The target is a VOC domain-containing protein from Entotheonella.

Target sequence: MSFSTYPKAHIGLQTSDLEAAITFYSRLFGEEPVKTRPGYAKFLLNAPPMNVSLNEHSRVVASPGHFGIQLATTDEVLARKTALEPYYELETEMSVQCCYARQDKFWATDPDGNRWEIFVFHEDVEENDPKYQTVPQAAGVAVQACCGPDA

Starting binder sequence: GSVNVYLYLEDGKYRLGANLQTKDGRQRRIEVKPGSDEEPTEEDFDYVEKYARKALKELEKKGFSKKTADKVMKKLAKKLSKRYDVEVPN

The two are predicted to dock like this:
Amino acid sequence: MSFSTYPKAHIGLQTSDLEAAITFYSRLFGEEPVKTRPGYAKFLLNAPPMNVSLNEHSRVVASPGHFGIQLATTDEVLARKTALEPYYELETEMSVQCCYARQDKFWATDPDGNRWEIFVFHEDVEENDPKYQTVPQAAGVAVQACCGPDA
Amino acid sequence: GSVNVYLYLEDGKYRLGANLQTKDGRQRRIEVKPGSDEEPTEEDFDYVEKYARKALKELEKKGFSKKTADKVMKKLAKKLSKRYDVEVPN
């Protein structure tokens, strides 16, 4: 019936609350895991093509970076945001010019502190928004500016 | 519901985060910086978990409207701020 899309990116994540993580990722991806076992769950996605595994551990360190799903349109970003807003606190940046690109995005953070950027790229830009040129960005990124003053 | 206390790495420094999830899967998060340059201890985990569980019980009892949840999380932040620098992300 359905076709699987390969290759797939693989992401292995640790969680100290597997049930909460399954709930979060089922909502984020809009799909249920294809496998669930004691201490383990797997999502196998076609769009985007990803294999995401969750492994349960007693102490977890959130990834120091972040993950993302790049979508084709603003409407898709907003649809994902609307689906998640009842459950999670999201950080939203619409039509932001940061990192020399104009984007629409929001951030969702999983139960173990891992950050997911859900975004659309519109175009490259020569200059970032003024507030990102000389001052650390306040939302969505710790004390680090998304773009530095080197424009 | 559940409380999950995790480590959070920011600019090479460890911090603690607590995720509070109600039975219906709604979540709130709070992040704190322990008062030392060292990695958080088991005492830090236990302290944060203790008060996060109290806050979760309050969320479960009073319901999860935005106004109610924000008030509960502000109360939790005030409690934790007696010992830590506190951020309530989002």

None of these binders has been made or tested; all structures and binding effects are predictions.

## Trial 1: Asn4

Per the model, leucine in place of the binder's Asn4 probably lowers affinity sharply relative to the starting design, the initial reference. Asn4, in strand 1, hydrogen-bonds to the target's Ser16, Asp112 and Pro111 backbone and rests against its Asp17. The variant has no reliable bound structure, plausibly because leucine's nonpolar side chain cannot supply those bonds.

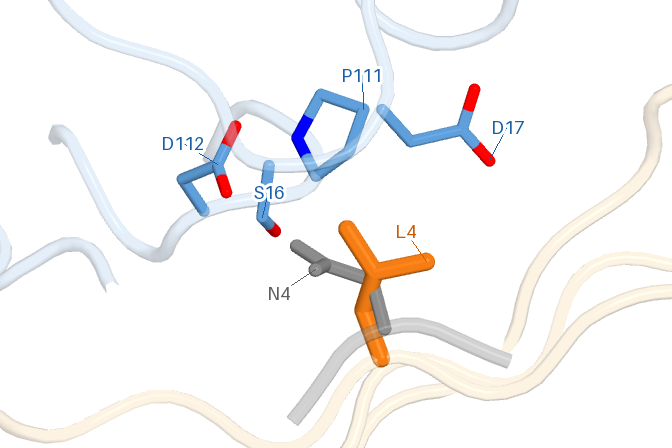
Leucine in place of Asn4 near target Ser16, Asp17, Pro111 and Asp112, with the old side chain gray, the new one orange and target residues blue. Only one of the repeated predictions is pictured each time, with dashes for its possible hydrogen bonds; some don't hold up in repeat predictions, and the text doesn't count them.

## Trial 2: Asn19

A binder carrying arginine in place of Asn19 is predicted to fall far short of the reference. Asn19, in strand 2, lies against the target's Pro111. With arginine, no dependable complex emerges, suggesting that a long, charged side chain fits poorly there.

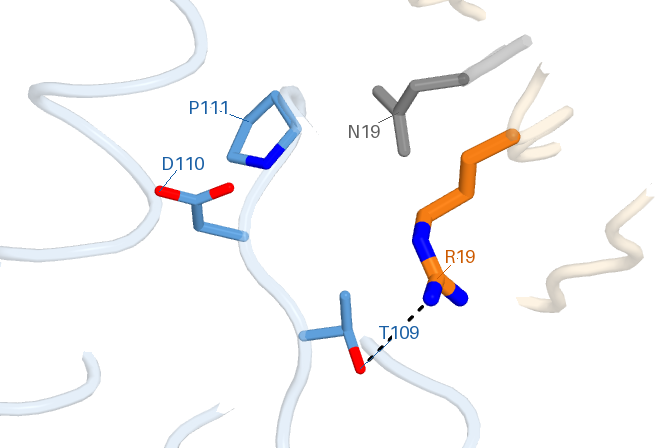
Arginine in place of Asn19, with target Thr109, Asp110 and Pro111.

## Trial 3: Phe45

With tryptophan in place of Phe45, in helix 1, predicted binding is stronger than in the reference. Both rings pack against the target's Arg59, and the larger indole may offer the arginine a better stacking surface. Elsewhere, the binder's Asn4 trades its contacts with target Asp17 and the Pro111 backbone for packing on that proline, which the binder's Tyr6 leaves. This variant becomes the reference.

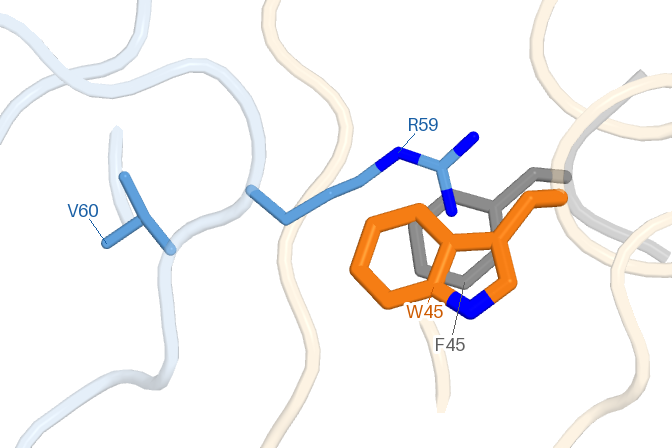
Tryptophan in place of Phe45, with target Arg59 and Val60.

## Trial 4: Tyr6 and Asn19

Benchmarked against the reference, arginine in place of both Tyr6 and Asn19 ranks far lower for predicted binding. Tyr6, in strand 1, covers the target's Asp112 and Gly113, while Asn19 here also hydrogen-bonds to the target's Pro111 backbone. The variant's placement is uncertain. The position 19 mutation sufficed for a large loss in trial 2, so little is learned about Tyr6.

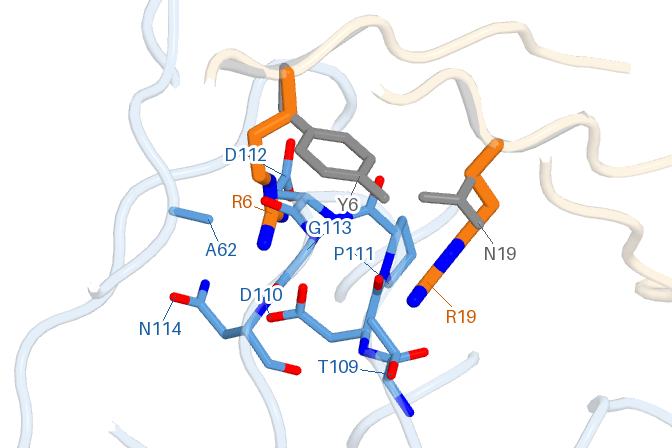
Arginine in place of Tyr6 and Asn19, overlaid on the earlier design's pose, with target Ala62 and Pro111 to Gly113.

## Trial 5: Tyr6, Arg26 and Glu42

Arginine in place of Tyr6, methionine in place of Arg26 and glutamine in place of Glu42 together probably weaken modelled binding greatly. In the reference, Arg26 in strand 3 leans on the target's Tyr87, and Glu42 in helix 1 forms a salt bridge with its Arg59. No trustworthy complex results. Losing that charge pair or the Tyr6 ring could contribute, but the effects cannot be separated.

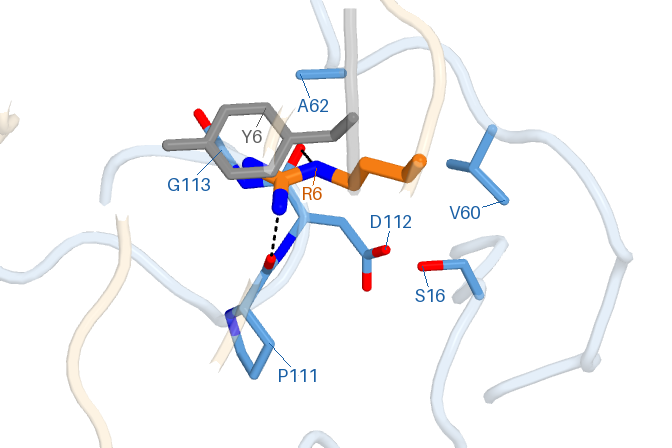
Arginine in place of Tyr6, with target Ala62, Pro111, Asp112 and Gly113.

## Trial 6: Leu7 and Arg29

A binder with alanine in place of both Leu7 and Arg29 is expected to roughly match the reference. Ala7 retains strand 1's backbone hydrogen bonds to target Val60 and Ala62 and its packing on Val61; such backbone pairing presumably needs little side-chain bulk. In strand 3, Ala29 gives up the arginine's hydrogen bond and packing with target Thr109 and only grazes Glu89, with no evident net cost. Neither mutation is kept.

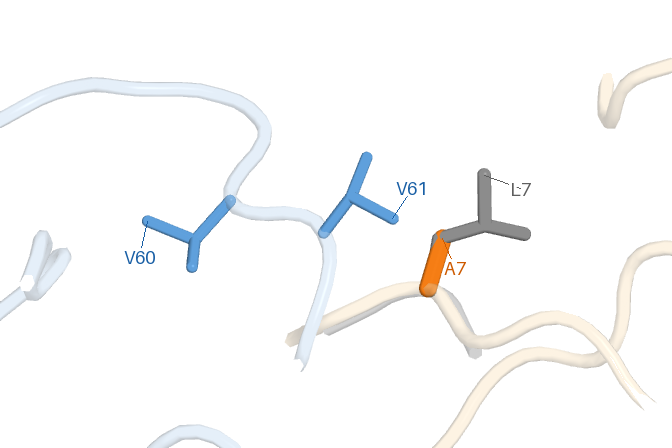
Alanine in place of Leu7, with target Val60 and Val61.

## Trial 7: Glu42 and Glu87

With aspartate in place of Glu42 and lysine in place of Glu87, computed binding is stronger than in the reference. The shorter acid preserves the salt bridge to target Arg59. Binder position 87, in strand 4, has no persistent target contact before or after. The contacts leave the gain unexplained, although added positive charge might suit this largely acidic site. Both mutations enter the reference.

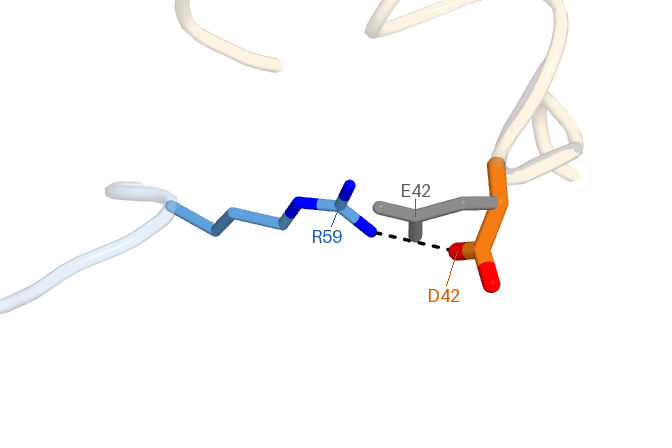
Aspartate in place of Glu42, with target Arg59.

## Trial 8: Arg29, Asp42 and Lys87

Against the reference, alanine in place of Arg29, with glutamate in place of both Asp42 and Lys87, ranks lower for predicted binding. Arg29's packing on target Thr109 and its hydrogen bonds to the Thr109 and Asp110 backbone disappear, while the Arg59 salt bridge survives. The binder's Tyr6 and Arg26 gain contacts with target Ala62 and Pro86, respectively. Because the glutamates undo trial 7, the decline need not come from Ala29.

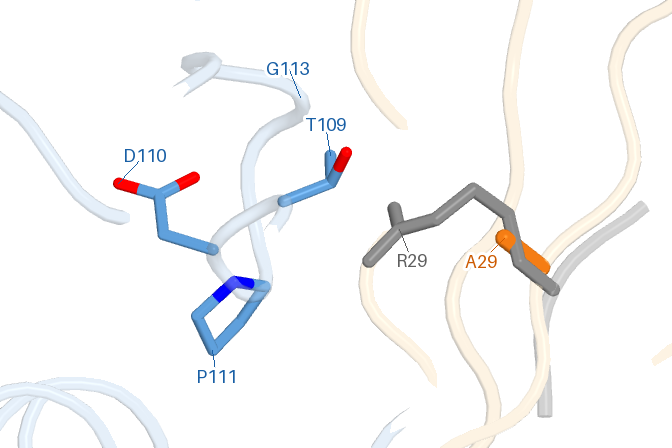
Alanine in place of Arg29, with target Thr109, Asp110 and Pro111.

## Trial 9: Asn4 and Asp46

Per the model, histidine in place of Asn4 with serine in place of Asp46 probably reduces affinity steeply. His4 touches target Ser16 and hydrogen-bonds to Asp17, but lacks the asparagine's bonds to Ser16 and Asp112. Asp46, in helix 1, only brushed target Arg59, and serine makes no lasting contact. Given trial 1, position 4 is the likelier cause: polarity without the amide's geometry seems insufficient.

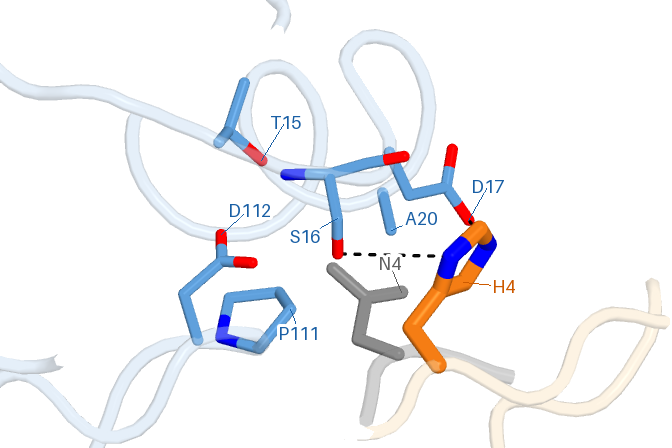
Histidine in place of Asn4, with target Ser16, Asp17 and Asp112.

## Trial 10: Gln27

The binder carrying isoleucine in place of Gln27 is predicted to underperform the reference. This strand 3 position still pairs with the backbone of target Tyr87 and packs on Tyr88, but loses a hydrogen bond to the Thr109 backbone. The binder's Asp24 and Gly25 also lose their backbone bonds to target Arg27, and its Arg26 leaves Tyr87. The glutamine may therefore help seat this whole segment.

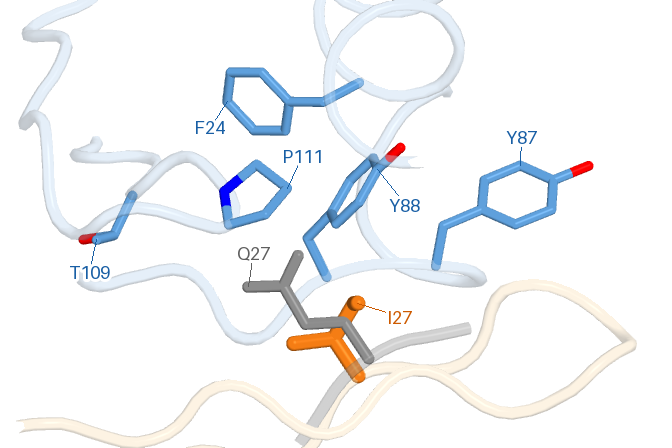
Isoleucine in place of Gln27, with target Tyr87, Tyr88 and Thr109.

## Trial 11: Asn4 and Glu10

With histidine in place of Asn4 and arginine in place of Glu10, modelled binding is much weaker than in the reference. The bound arrangement cannot be determined with confidence. Glu10, in strand 1, has no stable target contact in the reference, so suspicion again falls on the loss of Asn4's bonds to target Ser16 and Asp112.

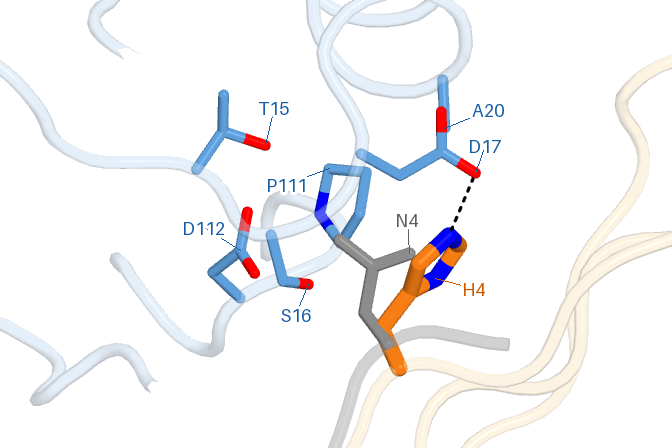
Histidine in place of Asn4, with target Ser16, Pro111 and Asp112.

## Trial 12: Tyr8, Arg15 and Phe64

Compared with the reference, methionine in place of Tyr8, lysine in place of Arg15 and tyrosine in place of Phe64 together rank higher for predicted binding. Position 8, in strand 1, only skims target Ala62 either way; positions 15, in strand 2, and 64, in a loop, make no sustained target contact. The binder's Arg26 gains a hydrogen bond to the target's Pro86 backbone, but it also did so in trials 8 and 9, so the cause remains unclear. All three mutations are carried forward.

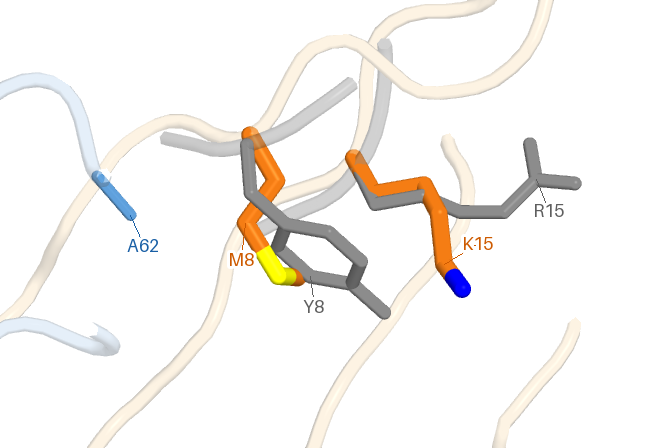
Methionine in place of Tyr8 and lysine in place of Arg15, with target Ala62.

## Trial 13: Leu7, Gln27 and Arg28

Threonine in place of Leu7, isoleucine in place of Gln27 and tyrosine in place of Arg28 probably cause a large drop in computed affinity. No convincing complex is found. Ile27 was already unfavorable alone, and tyrosine cannot reproduce the salt bridge from Arg28, in strand 3, to target Glu89. Threonine may also alter packing on target Val61, but the individual contributions are unknown.

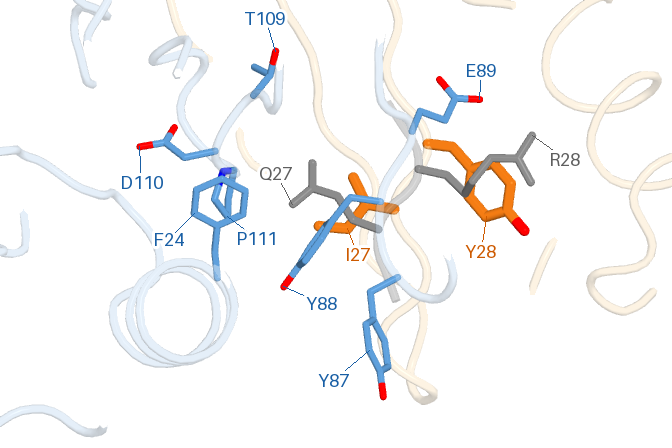
Isoleucine in place of Gln27 and tyrosine in place of Arg28, with target Tyr87, Tyr88 and Glu89.

## Trial 14: Tyr6, Leu7 and Gln21

A binder with arginine in place of both Tyr6 and Leu7, and aspartate in place of Gln21, is expected to trail the reference by a wide margin. In the reference, Tyr6 spans target Ala62 and Pro111 to Gly113, Leu7 meets Val61, and Gln21 in strand 2 touches Ala20. The variant has no well-defined binding mode, perhaps because it puts charges against mostly nonpolar surfaces.

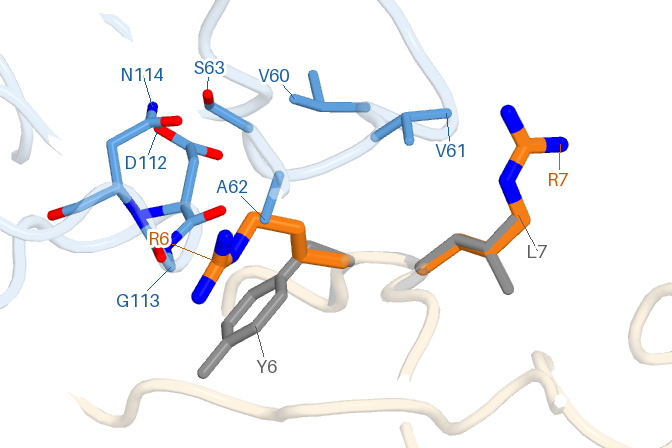
Arginine in place of Tyr6 and Leu7, overlaid on the earlier design's pose, with target Val60 to Ala62, Asp112 and Gly113.

## Trial 15: Ser2, Leu9 and Glu10

With asparagine in place of both Ser2 and Glu10, and phenylalanine in place of Leu9, predicted binding is stronger than in the reference. All lie in strand 1. Asn2 hydrogen-bonds to target Asp17, which serine merely touched in the reference. Asn10 removes a negative charge near target Asp150, packs on Pro64 and bonds to its backbone; Phe9, like leucine, scarcely reaches that proline. The binder's Asn4 also regains its bond to the target's Pro111 backbone. New hydrogen bonds and reduced repulsion plausibly help, though no mutation is isolated. The variant becomes the reference.

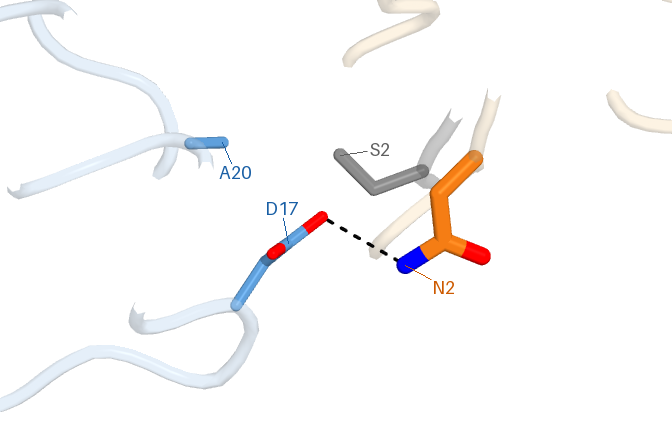
Asparagine in place of Ser2, with target Asp17 and Ala20.

## Trial 16: Arg29

Set against the reference, threonine in place of Arg29 ranks far lower for predicted binding. The arginine packs on target Thr109 and hydrogen-bonds to the Thr109 and Asp110 backbone, while its own backbone bonds to Glu89. Threonine keeps only a faint touch on Glu89. Lost reach is an incomplete explanation, since alanine was tolerated in trial 6; the arginine may matter more in this reference, where its contacts are more extensive.

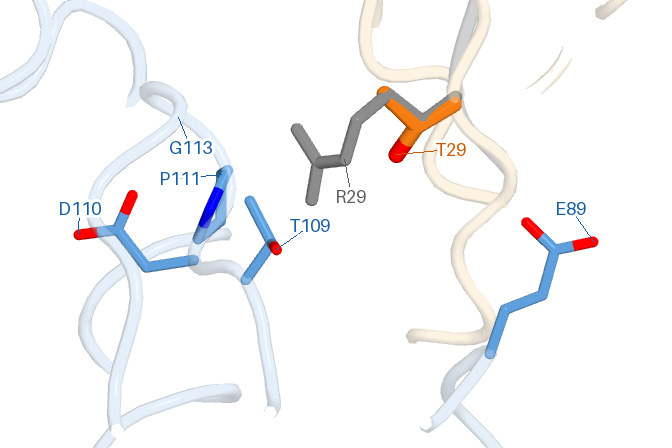
Threonine in place of Arg29, with target Glu89, Thr109 and Asp110.

## Trial 17: Tyr6, Asp24 and Arg29

Per the model, isoleucine in place of Tyr6, glutamate in place of Asp24 and alanine in place of Arg29 probably lower affinity severely. The complex is poorly defined. Asp24, in a loop, barely reaches target Arg27 and Tyr87, so the likelier causes are the loss of Tyr6's flat ring over target Pro111 to Gly113 and of Arg29's side-chain hydrogen bonds.

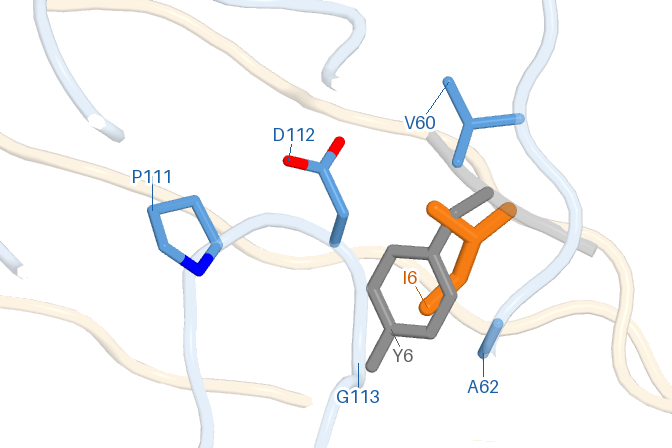
Isoleucine in place of Tyr6, with target Pro111, Asp112 and Gly113.

## Trial 18: Asn19

The binder carrying valine in place of Asn19 is predicted to bind far less well than the reference. Valine still packs on target Pro111, but the binder's Asn4 loses its bond to that proline's backbone and its packing on target Ser16 and Asp17. Since arginine also fared badly, position 19 appears to need a compact polar side chain, possibly to keep neighboring Asn4 positioned.

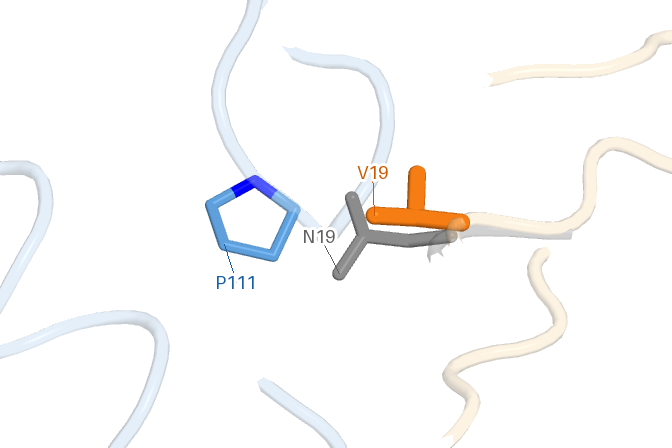
Valine in place of Asn19, with target Pro111.

## The resulting design

The best design is the trial 15 variant, which combines the mutations of trials 3, 7, 12 and 15. It is predicted to bind far better than the start, with a confidently modelled interface in which the binder's Lys87 forms a salt bridge with target Asp150.

Final binder sequence: GNVNVYLMFNDGKYKLGANLQTKDGRQRRIEVKPGSDEEPTDEDWDYVEKYARKALKELEKKGYSKKTADKVMKKLAKKLSKRYDVKVPN

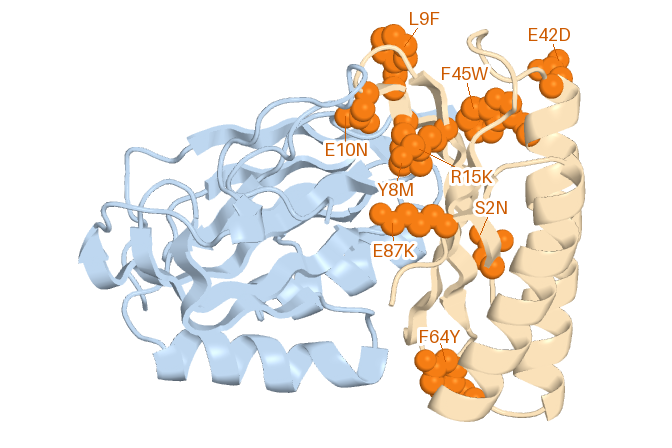
The final complex, with the target pale blue, the binder pale orange and side chains that differ from the start as orange spheres.

## What the predictions favor

The clearest preferences are for compact amides at binder positions 4 and 19: Asn4 bonds to target Ser16 and Asp112, and Asn19 lies against Pro111. Single mutations also support tryptophan at 45 against target Arg59, glutamine at 27 beside Tyr88, and arginine over threonine at 29, reaching the Thr109 and Asp110 backbone. Backbone pairing joins binder position 7 to target Val60 and Ala62, with leucine or alanine, and position 27 to Tyr87.

Evidence from combined mutations is less certain. It favors tyrosine at binder position 6, asparagines at 2 and 10, and complementary charges: Arg28, Asp42 and Lys87 opposite the target's Glu89, Arg59 and Asp150, respectively.

The predictions argue against aliphatic replacements for the amides at 4, 19 and 27, histidine at 4, arginine at 19 and threonine at 29, and more tentatively against arginine or isoleucine at 6 and an acid facing target Asp150.